The target is a DUF4224 domain-containing protein from Burkholderiaceae: MSFKILTEDQLEQITGKKRYSAQVAWFRETFGAEPALRANGSIVMTQSAFEQLLLKRLGIETKPADLRDEPRPPVYPVHKKQR

The starting antibody Fv, with heavy (HC) and light (LC) chains each numbered sequentially: VH: EVQLVESGGGLVQPGGSLRLSCAASGFTFGNYQMNWVRQAPGKGLEWVGEILRLLLLGTTHYAESVKGRFTISRDDSKNSLYLQMNSLKTEDTAVYYCARDSNGYGLPGFYSYGLDPWGQGTTVTVSS VL: DIVMTQTPLSLSVTPGQPASISCKSSQSEFQFLDDLGLNWVLQKPGQSPQRLIYEASNRASGVPDRFSGSGSGTDFTLKISRVEAEDVGVYYCMQSVVTDTFGQGTKLEIK

The predicted pose of the binder on its target:
Amino acid sequence: MSFKILTEDQLEQITGKKRYSAQVAWFRETFGAEPALRANGSIVMTQSAFEQLLLKRLGIETKPADLRDEPRPPVYPVHKKQR
Amino acid sequence: EVQLVESGGGLVQPGGSLRLSCAASGFTFGNYQMNWVRQAPGKGLEWVGEILRLLLLGTTHYAESVKGRFTISRDDSKNSLYLQMNSLKTEDTAVYYCARDSNGYGLPGFYSYGLDPWGQGTTVTVSS
Amino acid sequence: DIVMTQTPLSLSVTPGQPASISCKSSQSEFQFLDDLGLNWVLQKPGQSPQRLIYEASNRASGVPDRFSGSGSGTDFTLKISRVEAEDVGVYYCMQSVVTDTFGQGTKLEIK
Repeated sequence: MSFKILTEDQLEQITGKKRYSAQVAWFRETFGAEPALRANGSIVMTQSAFEQLLLKRLGIETKPADLRDEPRPPVYPVHKKQR
Repeated sequence: EVQLVESGGGLVQPGGSLRLSCAASGFTFGNYQMNWVRQAPGKGLEWVGEILRLLLLGTTHYAESVKGRFTISRDDSKNSLYLQMNSLKTEDTAVYYCARDSNGYGLPGFYSYGLDPWGQGTTVTVSS
Repeated sequence: DIVMTQTPLSLSVTPGQPASISCKSSQSEFQFLDDLGLNWVLQKPGQSPQRLIYEASNRASGVPDRFSGSGSGTDFTLKISRVEAEDVGVYYCMQSVVTDTFGQGTKLEIK
């Protein structure tokens, strides 16, 4: 799962809106979702949260079993790093 | 073996254009977000930009110093990342690296492994 | 974006002695994400950068245990318990989850 935060540029590309309130309305209209907000009204959303909204709207099963990630790249021997 | 190999660097005049490529091998390229990082002669590392997976619409983010001039793209069918550089300036002179964002995919649980691997770099010189 | 500030910018160390490098970020609103995204990168002379520490404190594969990372929020430290000749290079802190920003780098030299 990616915890990386969507940037202002990325939110603008996703929503087609520059104003924070318009971006929030876009998420509401498109997904029925109320995103978390910073004090200035900007959206706080992880890439994985957006992925889940998109998959749900498209009617795609949200179970992560079909991610064909390399199970542990050689330079990235994940079982060593995780165990 | 996971590898990234950059190419397409060279000498170009100010105002010119150049397209860099990064060839990936040894991993499922489409599962990863990708980055460009540069290093001017005798200077530190400067992040240039990123591109998300195509599942996340391939959206991009750029450093302010290159925004509007540089465009990152990817072709997952060719395991390739690209940097289109337009309106080049002398301050764009640098070694350009591609780096895989190893955060978040292929494993259960919460993790962030940073940028790994890095390519060997390709040199861009912008000079009259 | 977040500014990452390293101190010192240059460090000259007698072999076998410890070294310590500080990295401070300008923002702390996402403390647990700040820690997750905090990396240390080493660039040895004439080489490409390589990952050293991820998630503030975890050593990448093949990194000797004399390297350790610590800190949280806005204040992070890389320590080398006993510097060796092979440790020469430039050390960068980098945030990769909350933002995409490198510190200025710290050049490590052997006395």

All structures and effects on binding are computed rather than measured, and may be mistaken.

## Mutant 1: HC 107 and 108

With tyrosine in place of HC Leu107 and serine in place of HC Pro108, the binder is predicted to keep about the same affinity. The leucine rests against target Arg72, whereas the tyrosine only grazes target Asp66. HC 108 has no lasting contact in either form. A new contact between HC Ser112 and target Phe3 may offset the loss. The starting design remains the template, the best design so far, on which the next mutant is built.

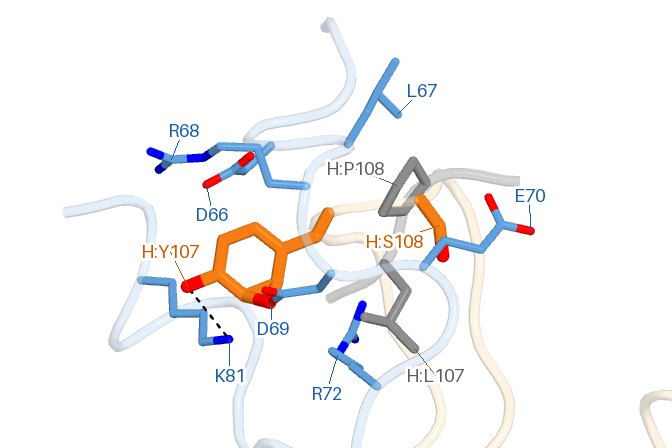
Tyrosine in place of HC Leu107 and serine in place of HC Pro108, with old side chains gray, new ones orange and target residues, including Asp66 and Arg72, blue. These views use one predicted model apiece and draw its polar contacts as dashes; the text follows the consensus of the predictions, so the two can differ.

## Mutant 2: HC 52 and 113

Next come glutamine in place of HC Leu52 and serine in place of HC Tyr113: predicted binding holds. The glutamine trades leucine's packing against target Gln10 and Gln47 for a hydrogen bond to the latter. The serine meets target Lys4, where the tyrosine has no stable partner. As the binder shifts, gains and losses plausibly cancel: LC Val98 makes a backbone hydrogen bond to target Lys4, for example, but HC Glu50 loses its salt bridge to that lysine. Neither mutation is kept.

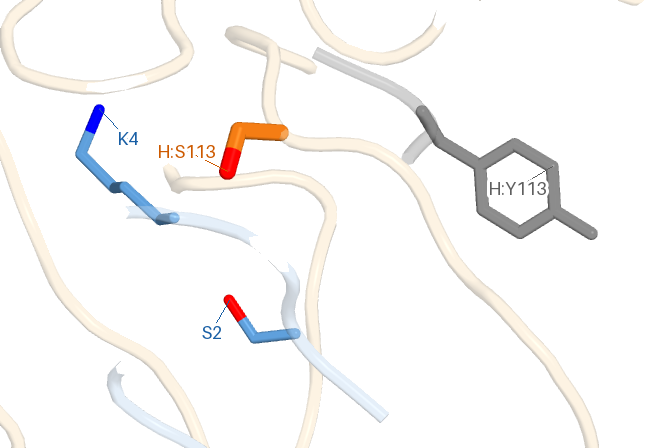
Serine in place of HC Tyr113 near target Ser2 and Lys4, with the old binder overlaid on the new pose.

## Mutant 3: HC 31 and LC 36

Carrying valine in place of HC Asn31 and glycine in place of LC Leu36, the binder is expected to attach less firmly. In the template, the asparagine only brushes target Leu67, Arg68 and Asp69, while the leucine lies against target Phe3. Glycine has no side chain to cover that aromatic ring, a possible cause, but the mutant cannot be placed reliably enough to tell. The template stands.

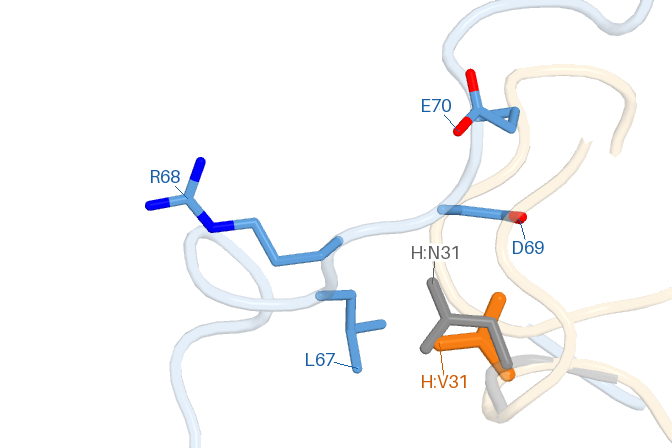
Valine in place of HC Asn31, overlaid on the template pose near target Leu67, Arg68 and Asp69.

## Mutant 4: HC 59 and 111

With proline in place of HC Thr59 and serine in place of HC Tyr111, affinity is estimated to be far higher than the template's. Proline keeps threonine's contacts with target Gln10 and Gln13 and also reaches Ile14 on the same helix. Its compact, nonpolar ring may suit that surface and stiffen the binder's loop. HC 111 only skims the target's N-terminus before and after, though the pose shifts and HC Asn103 gains a hydrogen bond to target Ser2. The mutations' contributions cannot be separated, and both enter the template.

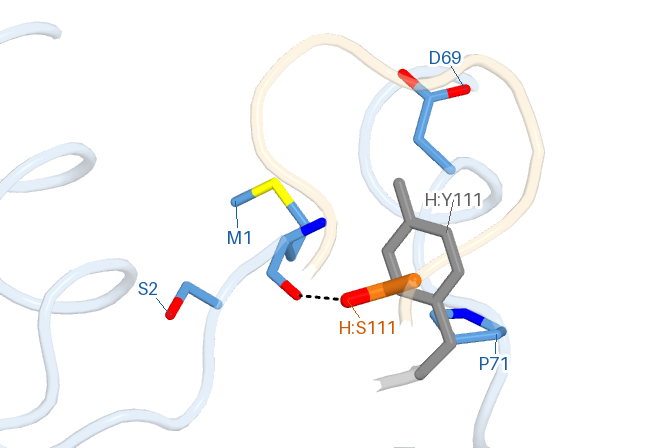
Serine in place of HC Tyr111 near target Met1 and Ser2, with the old binder overlaid on the new pose.

## Mutant 5: HC 53 and 57

For lysine in place of HC Arg53 and alanine in place of HC Leu57, the prediction is sharply reduced binding. Lysine preserves the salt bridge to target Glu51, while alanine gives up leucine's faint contact with target Ile14 and Phe50. The binder moves, and LC Ser96 loses its backbone hydrogen bond to target Lys4. These modest changes do not fully explain so large a drop. The pair is discarded.

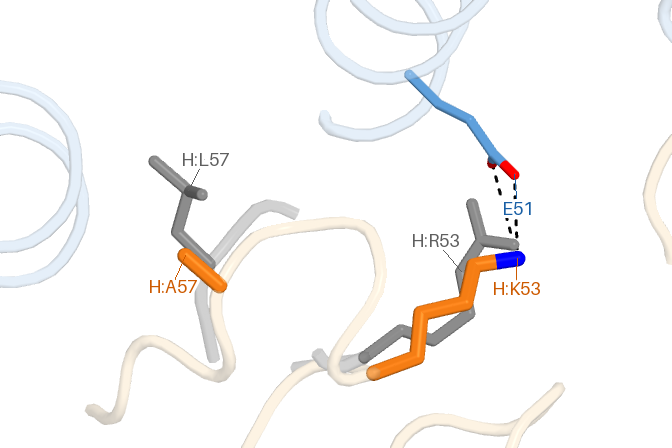
Lysine in place of HC Arg53 and alanine in place of HC Leu57, shown with target Glu51 and the old binder overlaid on the new pose.

## Mutant 6: HC 52 and 109

Against the template, serine in place of HC Leu52 and arginine in place of HC Gly109 are predicted to make a much poorer binder. No dependable pose emerges. Serine may be too small to cover target Gln10 and Gln47 as leucine does, given that the longer glutamine is tolerated in mutant 2. Alternatively, arginine may crowd the spot where glycine grazes target Pro71. The template is unchanged.

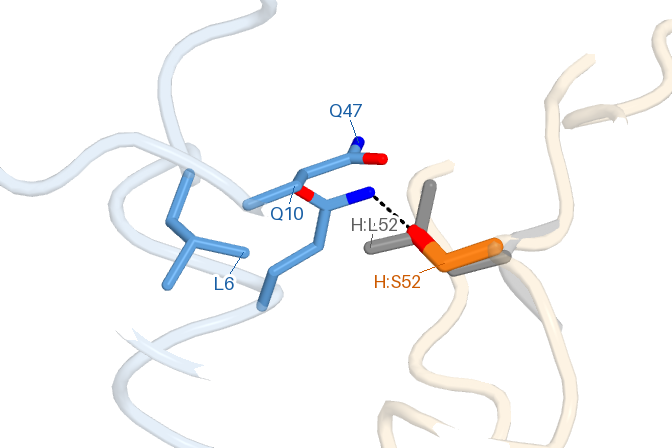
Serine in place of HC Leu52, with target Leu6, Gln10 and Gln47.

## Mutant 7: HC 101 and LC 32

The mutant with glutamate in place of HC Asp101 and tyrosine in place of LC Phe32 gains predicted affinity. In the current template, the aspartate hardly reaches target Lys4. Glutamate, longer by a methylene group, lies against the lysine and forms a salt bridge with it. The pose adjusts, and HC Asn103 gains a hydrogen bond to the backbone of target Met1. LC 32 has no steady partner either way, so the extra reach is the likelier explanation, though it is not tested alone. Both mutations are carried forward.

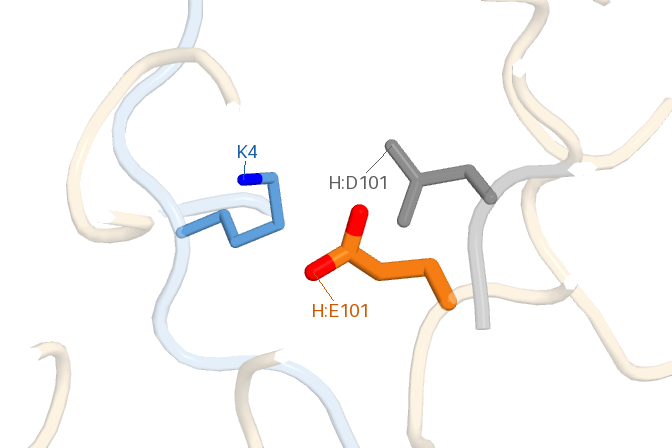
Glutamate in place of HC Asp101, with target Lys4.

## Mutant 8: HC 33 and 105

Here the mutations are asparagine in place of HC Gln33 and threonine in place of HC Tyr105: modelled binding stays about level. The shorter amide keeps the hydrogen bond to target Gln47 but no longer leans on target Lys4. Threonine forms a backbone-to-backbone hydrogen bond with target Arg68, whereas the tyrosine has no lasting contact. In the shifted pose, HC Glu50 gains a salt bridge to target Lys4 while HC Glu101 loses its packing there, among other exchanges that appear to balance. The template stays.

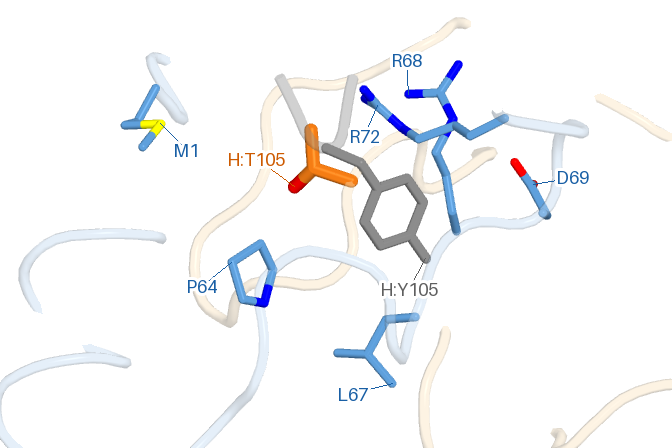
Threonine in place of HC Tyr105, with target Leu67, Arg68 and Asp69.

## Mutant 9: HC 59 and LC 33

Carrying arginine in place of HC Pro59 and isoleucine in place of LC Leu33, the binder is predicted to attach far less firmly. The proline sits against target Gln10, Gln13 and Ile14, while the leucine only brushes target Phe3 and Ile5. A long, charged arginine may fit poorly where the compact ring meets the helix, but there is no trustworthy pose to confirm this. Neither mutation is retained.

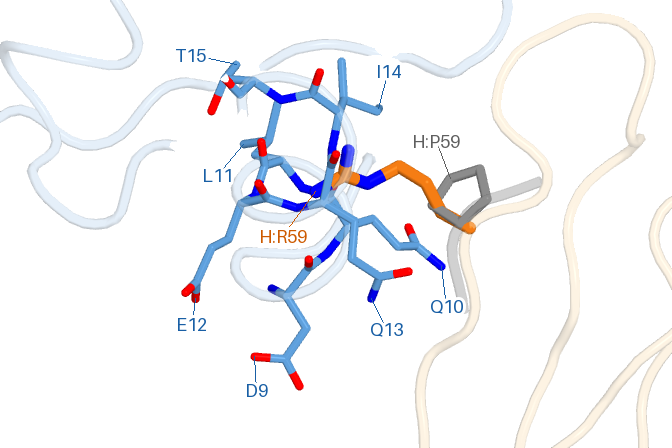
Arginine in place of HC Pro59, overlaid on the template pose near target Gln10, Gln13 and Ile14.

## Mutant 10: HC 55 and 56

With phenylalanine in place of HC Leu55 and proline in place of HC Leu56, estimated affinity falls far below the template's. Both leucines contact target Glu51, and HC Leu56 also covers target Gln47 and Phe50. The mutant's placement is uncertain. Proline could distort the loop facing this helix, or the phenyl ring could be too bulky for it. The template keeps its leucines.

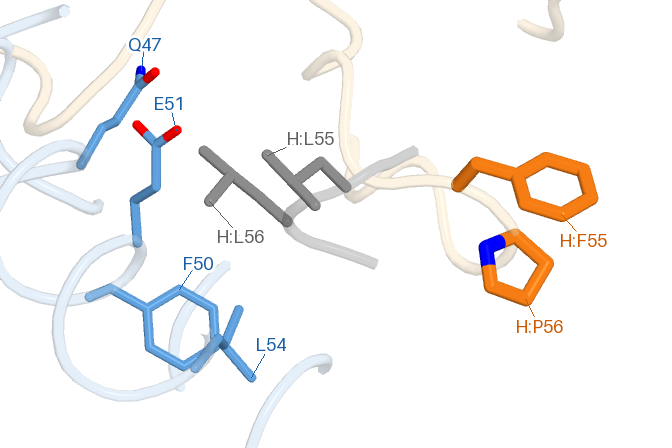
Phenylalanine in place of HC Leu55 and proline in place of HC Leu56, overlaid on the template pose near target Gln47, Phe50 and Glu51.

## Mutant 11: HC 32 and 100

For phenylalanine in place of HC Tyr32 and asparagine in place of HC Arg100, the prediction is little change in binding. Neither position engages the target steadily, before or after, which may explain the tolerance. The pose does move, and hydrogen bonds such as that from HC His61 to target Thr7 disappear without evident cost. The pair is not adopted.

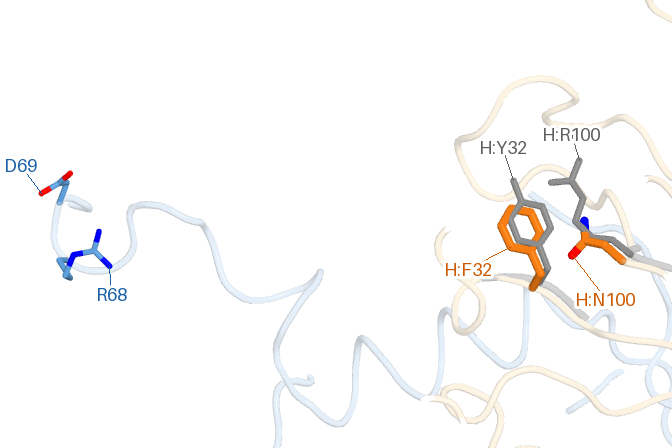
Phenylalanine in place of HC Tyr32 and asparagine in place of HC Arg100, with target Arg68 and Asp69.

## Mutant 12: HC 59 and LC 99

Relative to the template, glutamine in place of HC Pro59 and glutamate in place of LC Thr99 are expected to leave a much weaker binder. With no reliable pose, the cause is open. Flexible glutamine may lose proline's fit against target Gln10, Gln13 and Ile14. The threonine lightly touches target Lys4 and Thr7, and any attraction between glutamate and that lysine is evidently not enough to compensate. The template stands.

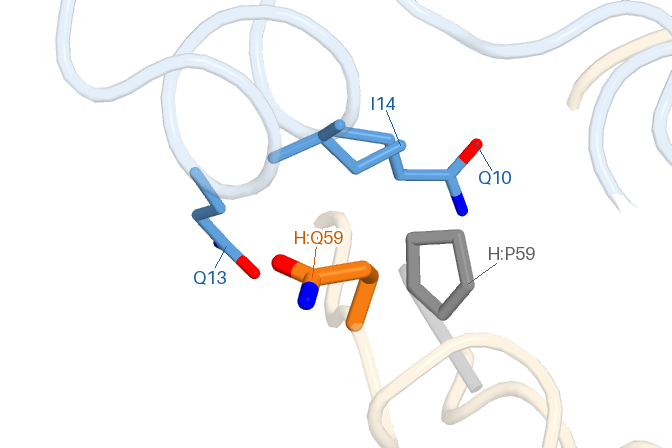
Glutamine in place of HC Pro59, with target Gln10, Gln13 and Ile14.

## Mutant 13: HC 52 and 103

The mutant with glutamine in place of HC Leu52 and tryptophan in place of HC Asn103 loses a great deal of predicted affinity. Its position on the target is unresolved. In the template, the leucine covers target Gln10 and Gln47, and the asparagine hydrogen bonds to the backbone of target Met1. Since the same glutamine is tolerated in mutant 2, albeit in a different background, suspicion falls on the bulky tryptophan. Both mutations are dropped.

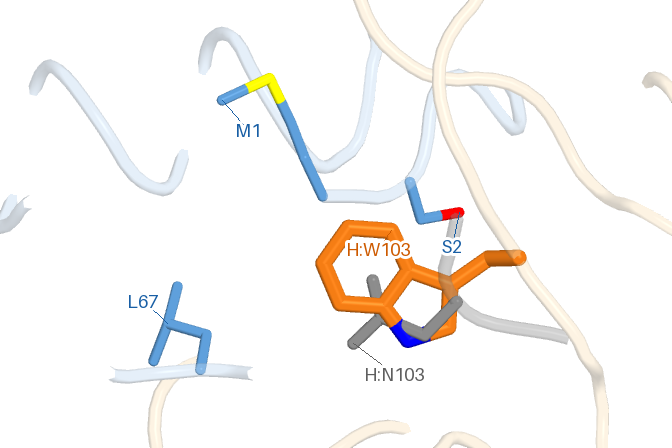
Tryptophan in place of HC Asn103, overlaid on the template pose near target Met1, Ser2 and Leu67.

## Mutant 14: HC 56 and 59

Now take valine in place of HC Leu56 and asparagine in place of HC Pro59: computed binding worsens greatly. The shorter valine may fall short of target Gln47, Phe50 and Glu51, and polar asparagine may replace proline poorly beside target Ile14. No credible pose is available to check either idea, and the template is retained.

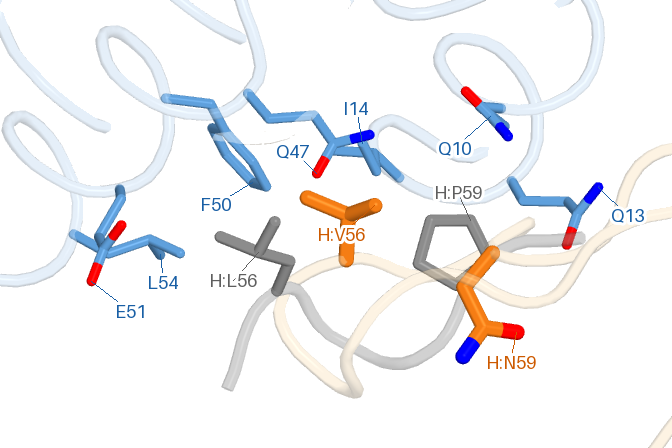
Valine in place of HC Leu56 and asparagine in place of HC Pro59, overlaid on the template pose near target Gln13, Ile14, Gln47 and Phe50.

## Mutant 15: HC 113 and LC 98

Carrying serine in place of HC Tyr113 and threonine in place of LC Val98, the binder is predicted to attach more firmly. Serine stays against target Lys4 but gives up tyrosine's packing with target Phe3 and its hydrogen bond to that residue's backbone. Threonine, similar in shape to valine, keeps the backbone hydrogen bond to target Lys4 and the contact with target Ile5. The pose shifts and other hydrogen bonds are lost, so the contacts do not explain the gain. The same serine appears in mutant 2 without a net benefit, and neither mutation can be credited alone. Both are kept.

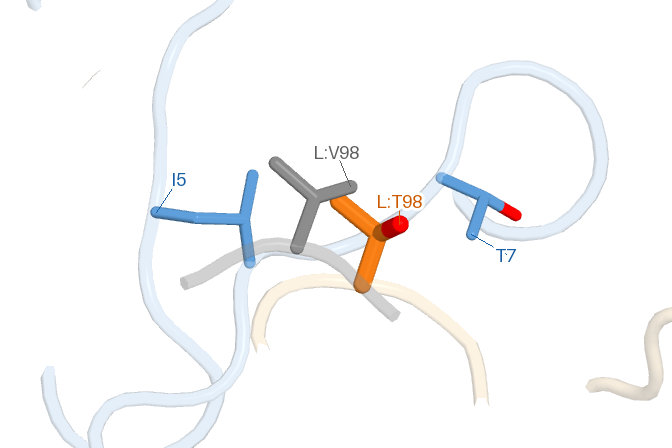
Threonine in place of LC Val98, with target Ile5 and Thr7.

## What the predictions favor

Mutant 15 is the best design overall, with far stronger predicted binding than the start. It carries HC Pro59, Glu101, Ser111 and Ser113, along with LC Tyr32 and Thr98.

Its sequence: VH: EVQLVESGGGLVQPGGSLRLSCAASGFTFGNYQMNWVRQAPGKGLEWVGEILRLLLLGPTHYAESVKGRFTISRDDSKNSLYLQMNSLKTEDTAVYYCARESNGYGLPGFSSSGLDPWGQGTTVTVSS VL: DIVMTQTPLSLSVTPGQPASISCKSSQSEFQYLDDLGLNWVLQKPGQSPQRLIYEASNRASGVPDRFSGSGSGTDFTLKISRVEAEDVGVYYCMQSVTTDTFGQGTKLEIK

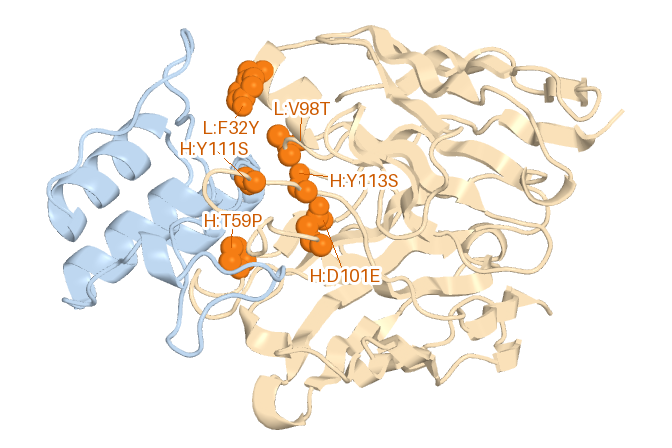
The whole final complex, with the target pale blue, the binder pale orange and side chains that differ from the start as orange spheres.

At the target's N-terminal segment, the predictions favor acidic side chains that can reach Lys4, here HC Glu101 and LC Asp100. The backbone of LC 96 to 98 hydrogen bonds to target Lys4 and Ile5, and nonpolar LC Leu33 covers target Phe3 and Ile5. Small polar residues at HC 103, 111 and 113 suit the same segment.

Along the target helix bearing Gln10, Gln13 and Ile14, they favor compact proline at HC 59, supported by hydrogen bonds from HC Thr60 and His61 and a salt bridge from HC Lys67 to target Asp9. At the target helix bearing Gln47, Phe50 and Glu51, they favor leucines at HC 52, 55 and 56, with HC Arg53 pairing with the glutamate. LC Glu29 adds a salt bridge to target Arg38, and LC Phe30 rests on target Val44.

They argue against replacing HC Pro59 with arginine, glutamine or asparagine, reshaping HC 53 or 55 to 57, shrinking HC 52 or LC 36, and adding bulk at HC 103 or 109. Each warning rests on paired mutations, and the one for HC Pro59 recurs most often.